# Reading a Minibinder Interface, Change by Change

Our starting design is an 81-residue minibinder that lays a strand alongside a strand of its target, with two helices and a long loop covering the surface nearby. The target is a branched-chain amino acid ABC transporter substrate-binding protein from Bacillales, or possibly one domain of it.

Target sequence: MGLEDSNSIDAIGVHREQNCVTLALIDSEGWENEKQHLIMLQEKLNSYLNFILSGEIYSSYPDAKGKNVEINIYFKYDFPEKCKIFLGNVEELMTTEGITLSHRVG

Starting binder: QMTLEEAEEELRRFLFQADEELKKLKGKSRLVIFSNPDFDFVVLVGNGKDENGKGFRVSKPPDEKDTAHAKLREIGEELLN

Modelled complex:
Amino acid sequence: MGLEDSNSIDAIGVHREQNCVTLALIDSEGWENEKQHLIMLQEKLNSYLNFILSGEIYSSYPDAKGKNVEINIYFKYDFPEKCKIFLGNVEELMTTEGITLSHRVG
Amino acid sequence: QMTLEEAEEELRRFLFQADEELKKLKGKSRLVIFSNPDFDFVVLVGNGKDENGKGFRVSKPPDEKDTAHAKLREIGEELLN
Repeated sequence: MGLEDSNSIDAIGVHREQNCVTLALIDSEGWENEKQHLIMLQEKLNSYLNFILSGEIYSSYPDAKGKNVEINIYFKYDFPEKCKIFLGNVEELMTTEGITLSHRVG
Repeated sequence: QMTLEEAEEELRRFLFQADEELKKLKGKSRLVIFSNPDFDFVVLVGNGKDENGKGFRVSKPPDEKDTAHAKLREIGEELLN
């Protein structure tokens, strides 16, 4: 779990009333080293993307079938401008793949 | 009655609590079910697998020529260089 384990999906679930499956990504790291932090986040997002695009999500979590896919990043700490730019660009990419990228801070 | 925002906040707190407990569990992993009025989640606590070695780990390598993976790499290179 966390950015240190780039190959894990930290949590996966569904909303009872909405037709979506959410992959949660937990980012509890501080921003003292912005470059290293963004490298780890990019690597983990790439793993999440692969889990979806390869279809592994549907064999591992069958309740995802027929649902809209969302990735939601849970940041413990507020993030710097470079991360804001990164997230905006990745959100655009994910949208072209039919994936909603969202985040929460706090 | 719990609002959607309250249900989302409860999930958020649980996810960070699970992350903190990982640091205490030294080599163990568990799948924990979180449930409230709006959400059903399977949360991975530990090394990415349950006690039977089941888990949500990416087992297939990314296709390096896949356009989406290439674009993600490009975004990172542009911002970090």

Binder Asp40, Val42 and Leu44 pair backbones with target Val14, Ile12 and Asp10. The binder's first helix covers target Ile26 and Tyr74, while its second rests against the target's helices. All structures and outcomes here come from computation, not measurement. Each step changes the current lead, meaning the best binder so far.

## 1. Leu15Trp + Val58Gln

Problem: Binder Leu15 touches target Ile26 and Tyr74; binder Val58 pairs backbones with target Asn7 and nestles against Ser47, Asn50 and Phe51. Does Leu15Trp + Val58Gln retain less predicted affinity than the start?

Solution: Yes, far less. No reliable bound arrangement emerges, so there are no new contacts to read. Crowding by tryptophan or burial of a polar glutamine could be responsible.

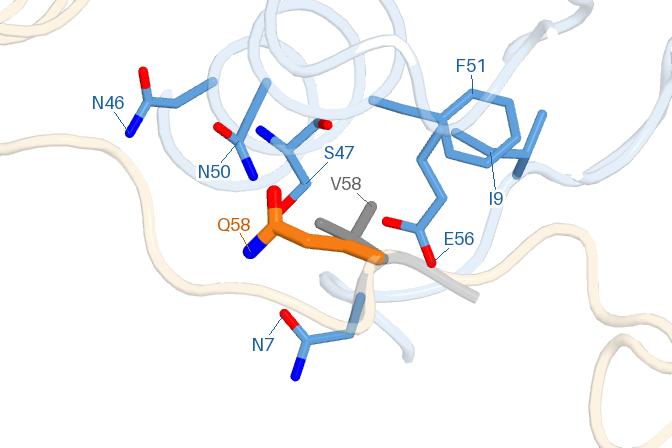
Val58Gln near target Asn7, Ser47, Asn50 and Phe51, with the old side chain gray, the new one orange and target residues blue. Only one of the repeated predictions is pictured each time, with dashes for its possible hydrogen bonds; a bond that most other predictions lack is treated as absent in the text.

## 2. Glu8Tyr + Asn47Tyr

Problem: Binder Glu8 forms a salt bridge with target Arg104, and binder Asn47 grazes target Asp5. Might you tell me whether Glu8Tyr + Asn47Tyr makes a weaker predicted binder?

Solution: Yes, weaker in the model. The tyrosines lean on target Arg104 and Met1, respectively. The salt bridge disappears, as do hydrogen bonds elsewhere to target Arg16 and Met1, and the new packing apparently fails to compensate.

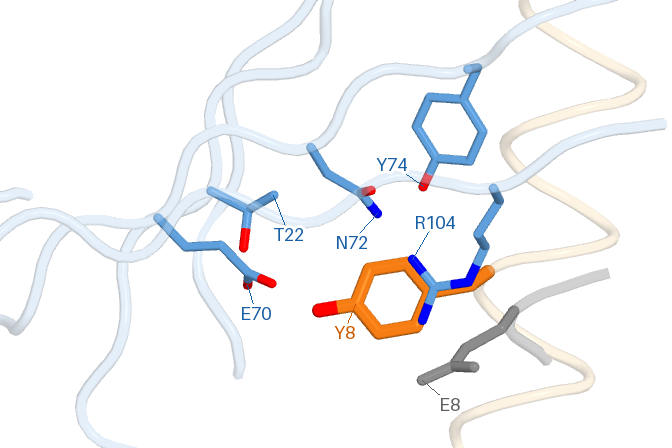
Glu8Tyr beside target Tyr74 and Arg104.

## 3. Arg12Met + Glu20Pro

Problem: Binder Arg12 touches target Tyr74 and hydrogen-bonds to the Gly106 backbone; binder Glu20 pairs its charge with target Lys76. Would Arg12Met + Glu20Pro be expected to bind less well?

Solution: Yes, weaker binding is predicted. Methionine touches target Tyr74 and Arg104 without the hydrogen bond, and proline finds no lasting partner. Lacking a backbone NH, proline may also disturb the first helix.

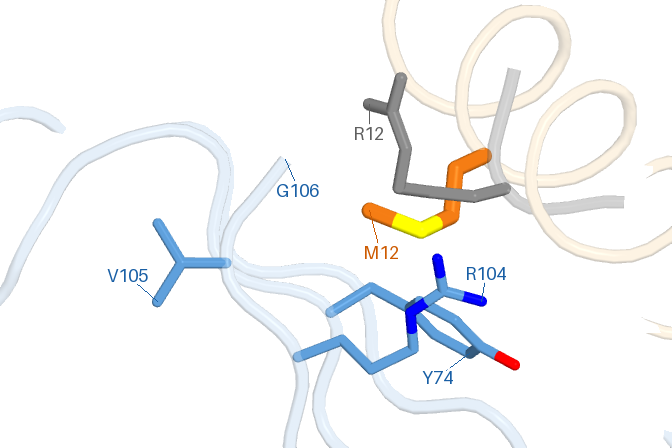
Arg12Met near target Tyr74, Arg104 and Gly106.

## 4. Phe56Ile + Ala68Gln

Problem: Phe56, in the binder's long loop, contacts target Ile9, Ile12, Ser60 and Tyr61; Ala68, in its second helix, touches target Glu97. Is Phe56Ile + Ala68Gln predicted to hold on more tightly?

Solution: Seemingly not; its modelled grip loosens. Isoleucine keeps target Ile9 and Ile12 but trades Ser60 and Tyr61 for Phe51. Glutamine adds a hydrogen bond to target Glu97. These contacts do not clearly explain the decline.

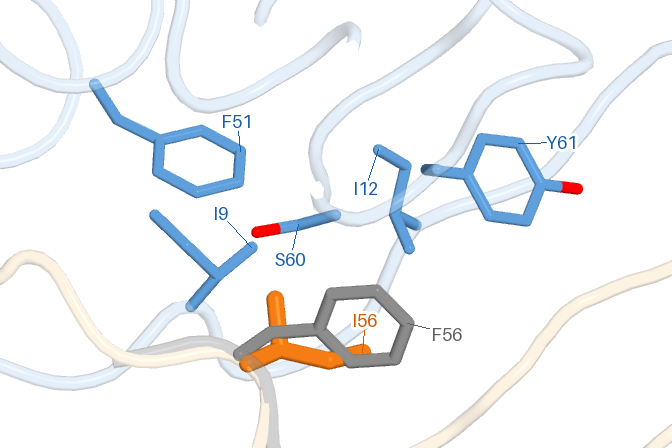
Phe56Ile among target Ile9, Ile12, Phe51 and Tyr61.

## 5. Val43Trp + Val58Gln

Problem: Val43, on the binder's pairing strand, touches target Ala11, while binder Val58 sits against target Ser47, Asn50 and Phe51. Does Val43Trp + Val58Gln retain less computed affinity?

Solution: Yes, it is predicted to retain less, so the start remains the current lead. Tryptophan spreads across target Ala11, Ile12, Gly13, Thr22 and Ala24, but glutamine only skims Asn7 and Glu56. Losing valine's packing plausibly outweighs the added contact, though neither change is tested alone.

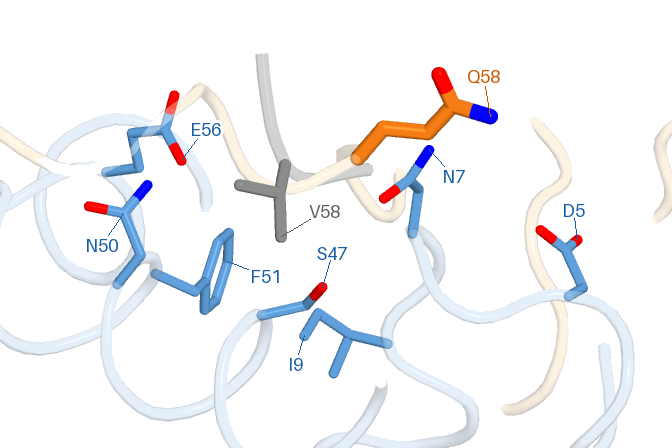
Val58Gln with target Asn7, Phe51 and Glu56.

## 6. Ala68Pro

Problem: Binder Ala68 touches only target Glu97. Could you tell me whether Ala68Pro weakens predicted binding?

Solution: Not weaker; predicted to be far stronger, in fact, and it becomes the current lead. Proline keeps target Glu97 and reaches Leu53, while several contacts shift elsewhere. Its ring probably supplies compact nonpolar packing and may steady this early part of the helix. Here a single change earns the credit.

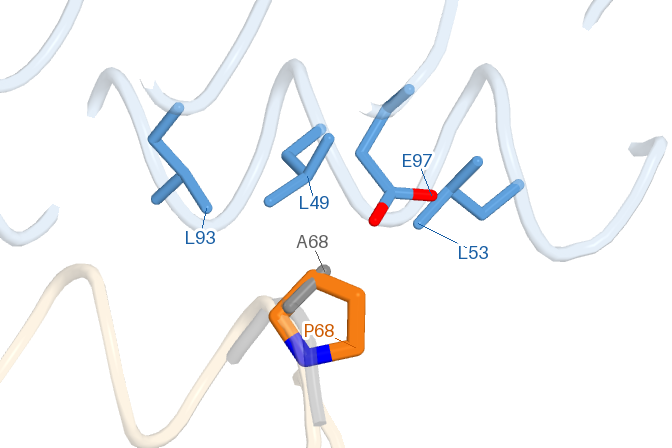
Ala68Pro near target Leu53 and Glu97.

## 7. Asp38Tyr + Lys49Pro

Problem: In the binder's loops, Asp38 pairs backbones with target Arg16, and Lys49 hardly reaches target Glu4. Would Asp38Tyr + Lys49Pro be expected to bind less well than the current lead?

Solution: No; better binding is predicted, and both changes carry forward. Tyrosine keeps the backbone bond and lies against target His15 and Glu17. Proline has no stable contact, but binder Gly46 regains a backbone bond to target Met1. Added packing or a stiffer loop could explain the gain.

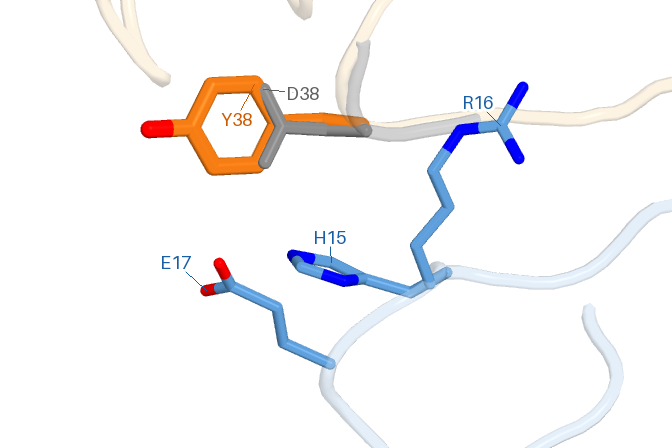
Asp38Tyr alongside target His15, Arg16 and Glu17.

## 8. Ala18Leu + Asp19Ser

Problem: In the binder's first helix, Ala18 touches target Met1, while Asp19 contacts target Ile26, hydrogen-bonds to Ser28 and sits near the like-charged Glu4. Should we expect Ala18Leu + Asp19Ser to hold on more tightly?

Solution: Seemingly not; its predicted grip loosens. Leucine only brushes target Met1, serine scarcely reaches Met1 and Ile26, and binder Lys23 loses a salt bridge to target Glu4. Any relief from repulsion appears too small to repay these losses.

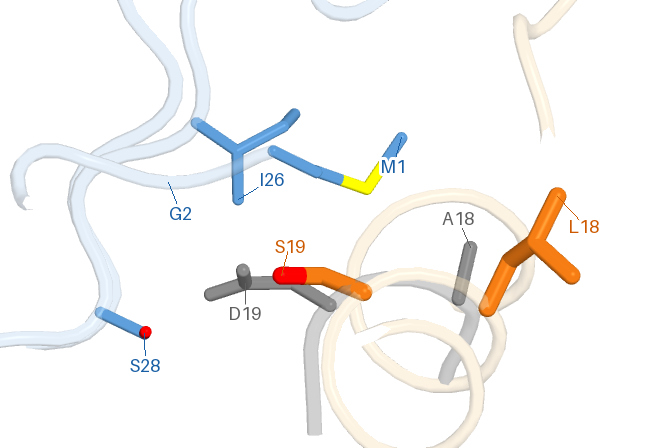
Ala18Leu + Asp19Ser near target Met1, Ile26 and Ser28.

## 9. Leu22Ser + Phe56Leu

Problem: Binder Leu22 now has no persistent contact; binder Phe56 touches target Ile9 and Ile12, pairing backbones with the former. Does Leu22Ser + Phe56Leu retain less predicted affinity?

Solution: No, it holds more in the model and becomes the current lead. Leucine preserves phenylalanine's contacts, and serine grazes target Met1. Binder Lys23 and Arg57 gain hydrogen bonds to target Ser28 and Asn7, although salt bridges to target Glu4, Lys76 and Arg104 vanish. The benefit may lie in this wider resettling.

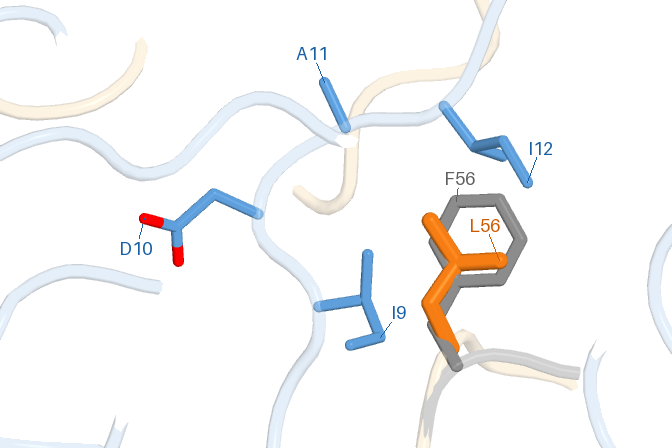
Phe56Leu beside target Ile9 and Ile12.

## 10. Lys60Glu

Problem: Binder Lys60, in the long loop, hydrogen-bonds through its backbone to target Asn50. Might you say whether Lys60Glu makes a weaker predicted binder?

Solution: Not weaker, just about equivalent in the model, so the current lead stays. Glutamate makes the same bond, and a backbone contact is presumably indifferent to side-chain charge.

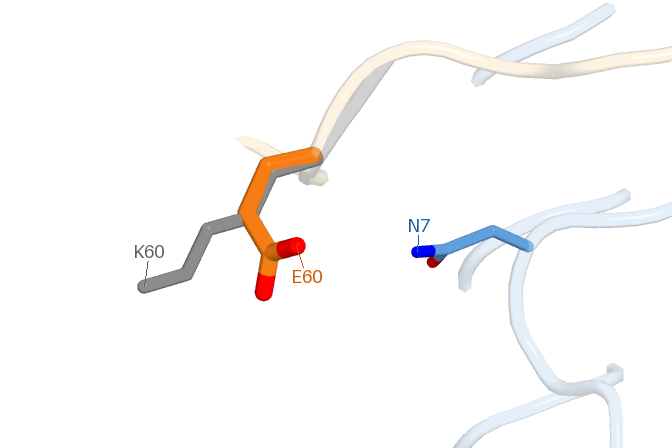
Lys60Glu shown with target Asn7.

## 11. Gly46Trp + Arg57Leu

Problem: Binder Gly46 pairs backbones with target Met1; binder Arg57 forms a salt bridge with target Asp5, hydrogen-bonds to Asn7 and touches Ser8. Would poorer binding be expected from Gly46Trp + Arg57Leu?

Solution: Yes, weaker binding is predicted. Tryptophan merely skims target Met1, and leucine keeps only Ser8. Both loop positions surrender polar bonds, which likely loosens their modelled hold on the target's N-terminal stretch.

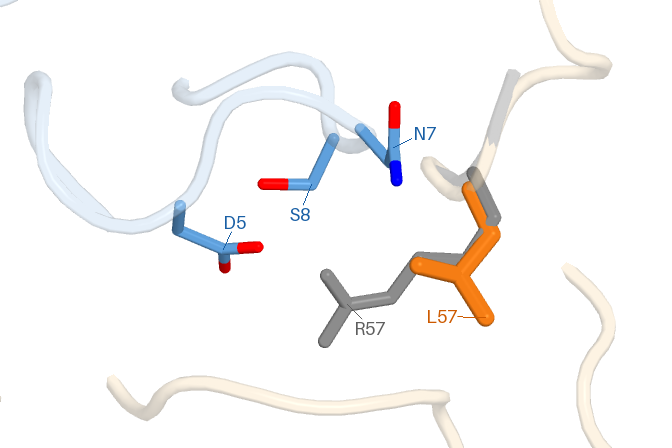
Arg57Leu near target Asp5, Asn7 and Ser8.

## 12. Phe41Tyr

Problem: Phe41, on the binder's pairing strand, covers target Ala11, Ile12, Gly13 and Thr22. Is Phe41Tyr expected to hold on more tightly?

Solution: Seemingly not; its computed grip stays similar, and phenylalanine remains. Tyrosine keeps target Ile12 and Gly13, while binder Arg12 picks up target Arg104. The hydroxyl appears tolerated but finds no bonding partner on the target.

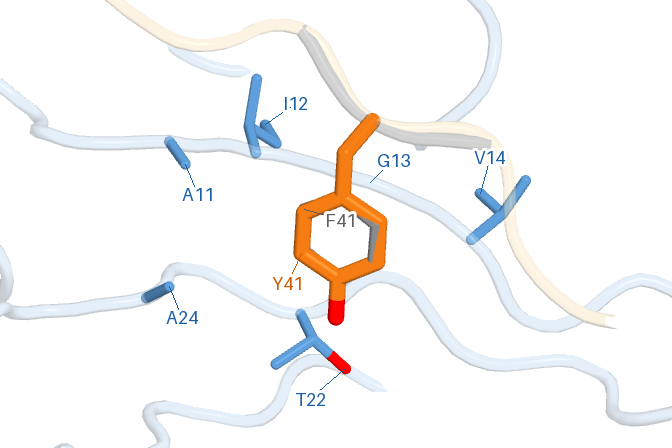
Phe41Tyr with target Ala11, Ile12, Gly13 and Thr22.

## 13. His69Ile

Problem: His69, in the binder's second helix, hydrogen-bonds to target Asn46 and rests against it, Leu49 and Asn50. Does His69Ile retain less predicted affinity?

Solution: No, it is predicted to retain about the same, and the current lead stands. Isoleucine touches the same residues without the hydrogen bonds, suggesting that filling this space matters more than polarity.

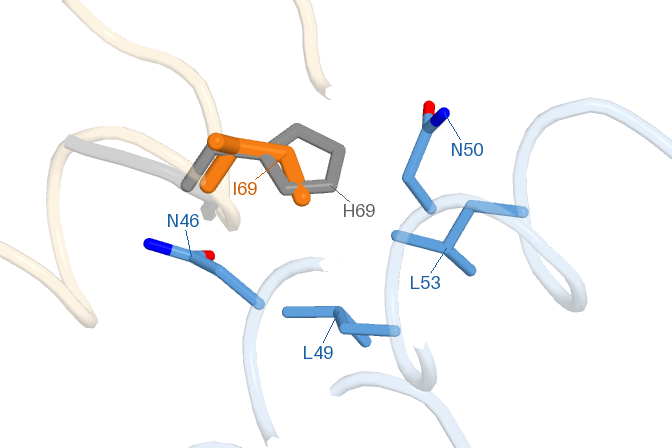
His69Ile facing target Asn46, Leu49 and Asn50.

## 14. Pro62Leu + Arg73Met

Problem: Binder loop residue Pro62 lightly brushes target Asn50, as binder helix residue Arg73 does target Gln42 and Asn46. I wonder, does Pro62Leu + Arg73Met weaken modelled binding?

Solution: Yes, it gives a weaker predicted binder. Both new side chains settle more fully against those neighbours, yet binder Ser59 and Lys60 lose backbone hydrogen bonds to target Asn50. Perhaps proline holds the loop in a useful shape, though the pair cannot be separated.

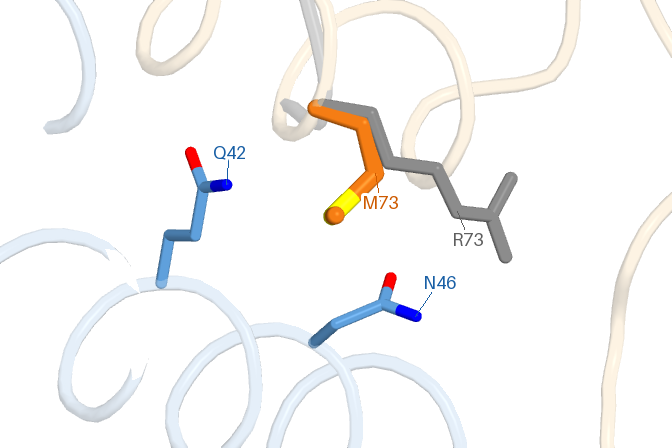
Arg73Met beside target Gln42 and Asn46.

## 15. His69Phe

Problem: Recall that binder His69 bonds to target Asn46 and also touches Leu49 and Asn50. Would His69Phe be expected to bind less well?

Solution: No, comparable binding is predicted, and histidine stays. Phenylalanine keeps the packing and a backbone hydrogen bond, loses the side-chain bond and reaches target Leu53. As with isoleucine, nonpolar bulk seems an adequate substitute.

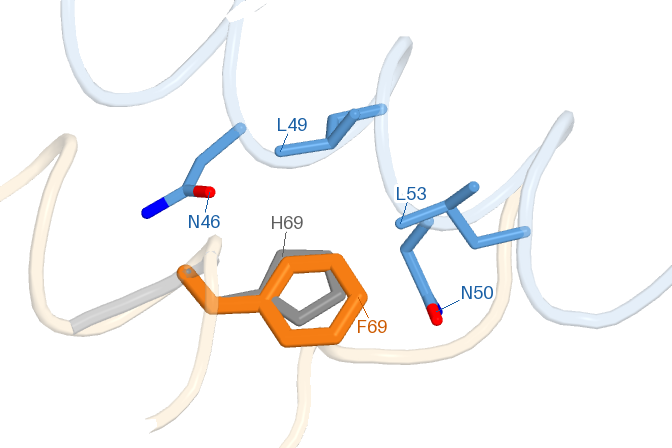
His69Phe among target Asn46, Leu49, Asn50 and Leu53.

## 16. Tyr38Asn + Val58Pro

Problem: Binder Tyr38 pairs backbones with target Arg16 and touches Glu17; binder Val58 pairs with target Asn7 and contacts Ser47, Asn50 and Phe51. Is Tyr38Asn + Val58Pro predicted to hold on more tightly?

Solution: Seemingly not; its modelled grip stays similar, and neither change is kept. Asparagine retains only the backbone bond. Proline loses its own, but touches target Ser8, Ile9, Ser47 and Phe51. Compact nonpolar packing may suffice, perhaps helped by binder Glu8 regaining its salt bridge to target Arg104.

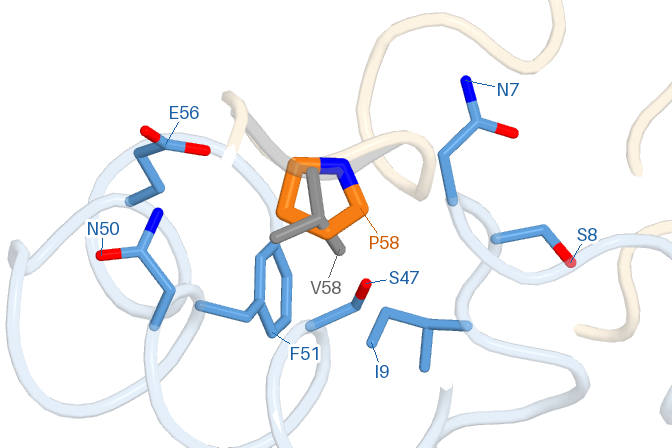
Val58Pro near target Ser8, Ile9, Ser47 and Phe51.

## 17. Phe16Tyr + Leu44Ala

Problem: Phe16, in the binder's first helix, contacts target Ile26, Ser28 and Tyr74 through Lys76; binder Leu44 pairs backbones with target Asp10. Does Phe16Tyr + Leu44Ala retain less computed affinity?

Solution: No, the prediction is about the same, and the current lead holds. Tyrosine touches target Ile26, Tyr74 and Lys76 and hydrogen-bonds to the backbone of Tyr74 through Lys76, while alanine preserves the strand pairing. Losses elsewhere, including binder Arg57's bond to target Asn7, may offset the gains.

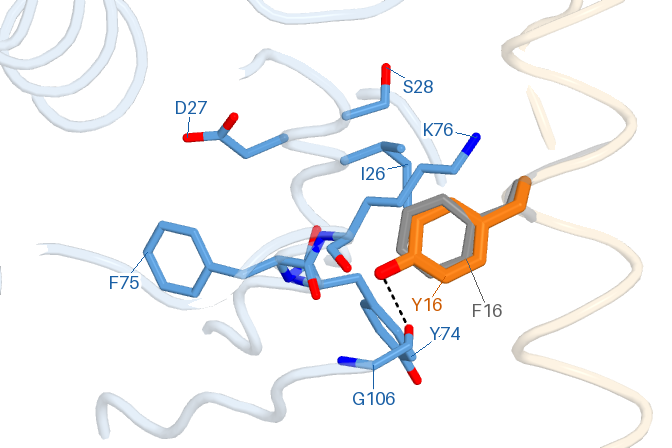
Phe16Tyr beside target Ile26, Tyr74, Phe75 and Lys76.

## What does this target want?

The best design comes from step 9 and carries Leu22Ser + Asp38Tyr + Lys49Pro + Phe56Leu + Ala68Pro. It is predicted to bind far better than the start, with a confidently modelled interface.

Final binder: QMTLEEAEEELRRFLFQADEESKKLKGKSRLVIFSNPYFDFVVLVGNGPDENGKGLRVSKPPDEKDTPHAKLREIGEELLN

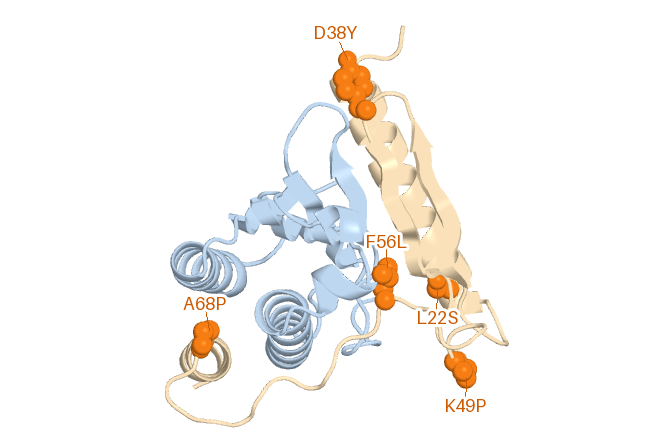
The final complex, with the target pale blue, the binder pale orange and side chains that differ from the start as orange spheres.

The predictions favor a binder whose strand pairs with target Asp10 through Val14, flanked by nonpolar helix faces. Binder Leu15 and an aromatic residue at 16 cover target Ile26 and Tyr74. Binder Leu72, Ile75 and Leu79, never varied here, cover the helical surface around target Phe86 and Val90.

The clearest preference is for proline at binder position 68, against target Leu53. The predictions also favor a compact nonpolar residue at 58 and, together with Ser22, leucine at 56. They accept phenylalanine or tyrosine at 41, either charge at 60, and histidine, isoleucine or phenylalanine at 69.

The cautions all come from paired changes, so they are less certain. The predictions favor keeping binder Arg12, Asp19, Gly46 and Arg57 for their polar bonds, and Pro62 perhaps for loop shape. They disfavor glutamine at 58, tryptophan at 15, proline at 20, and extra bulk that comes at the cost of the loop's backbone hydrogen bonds.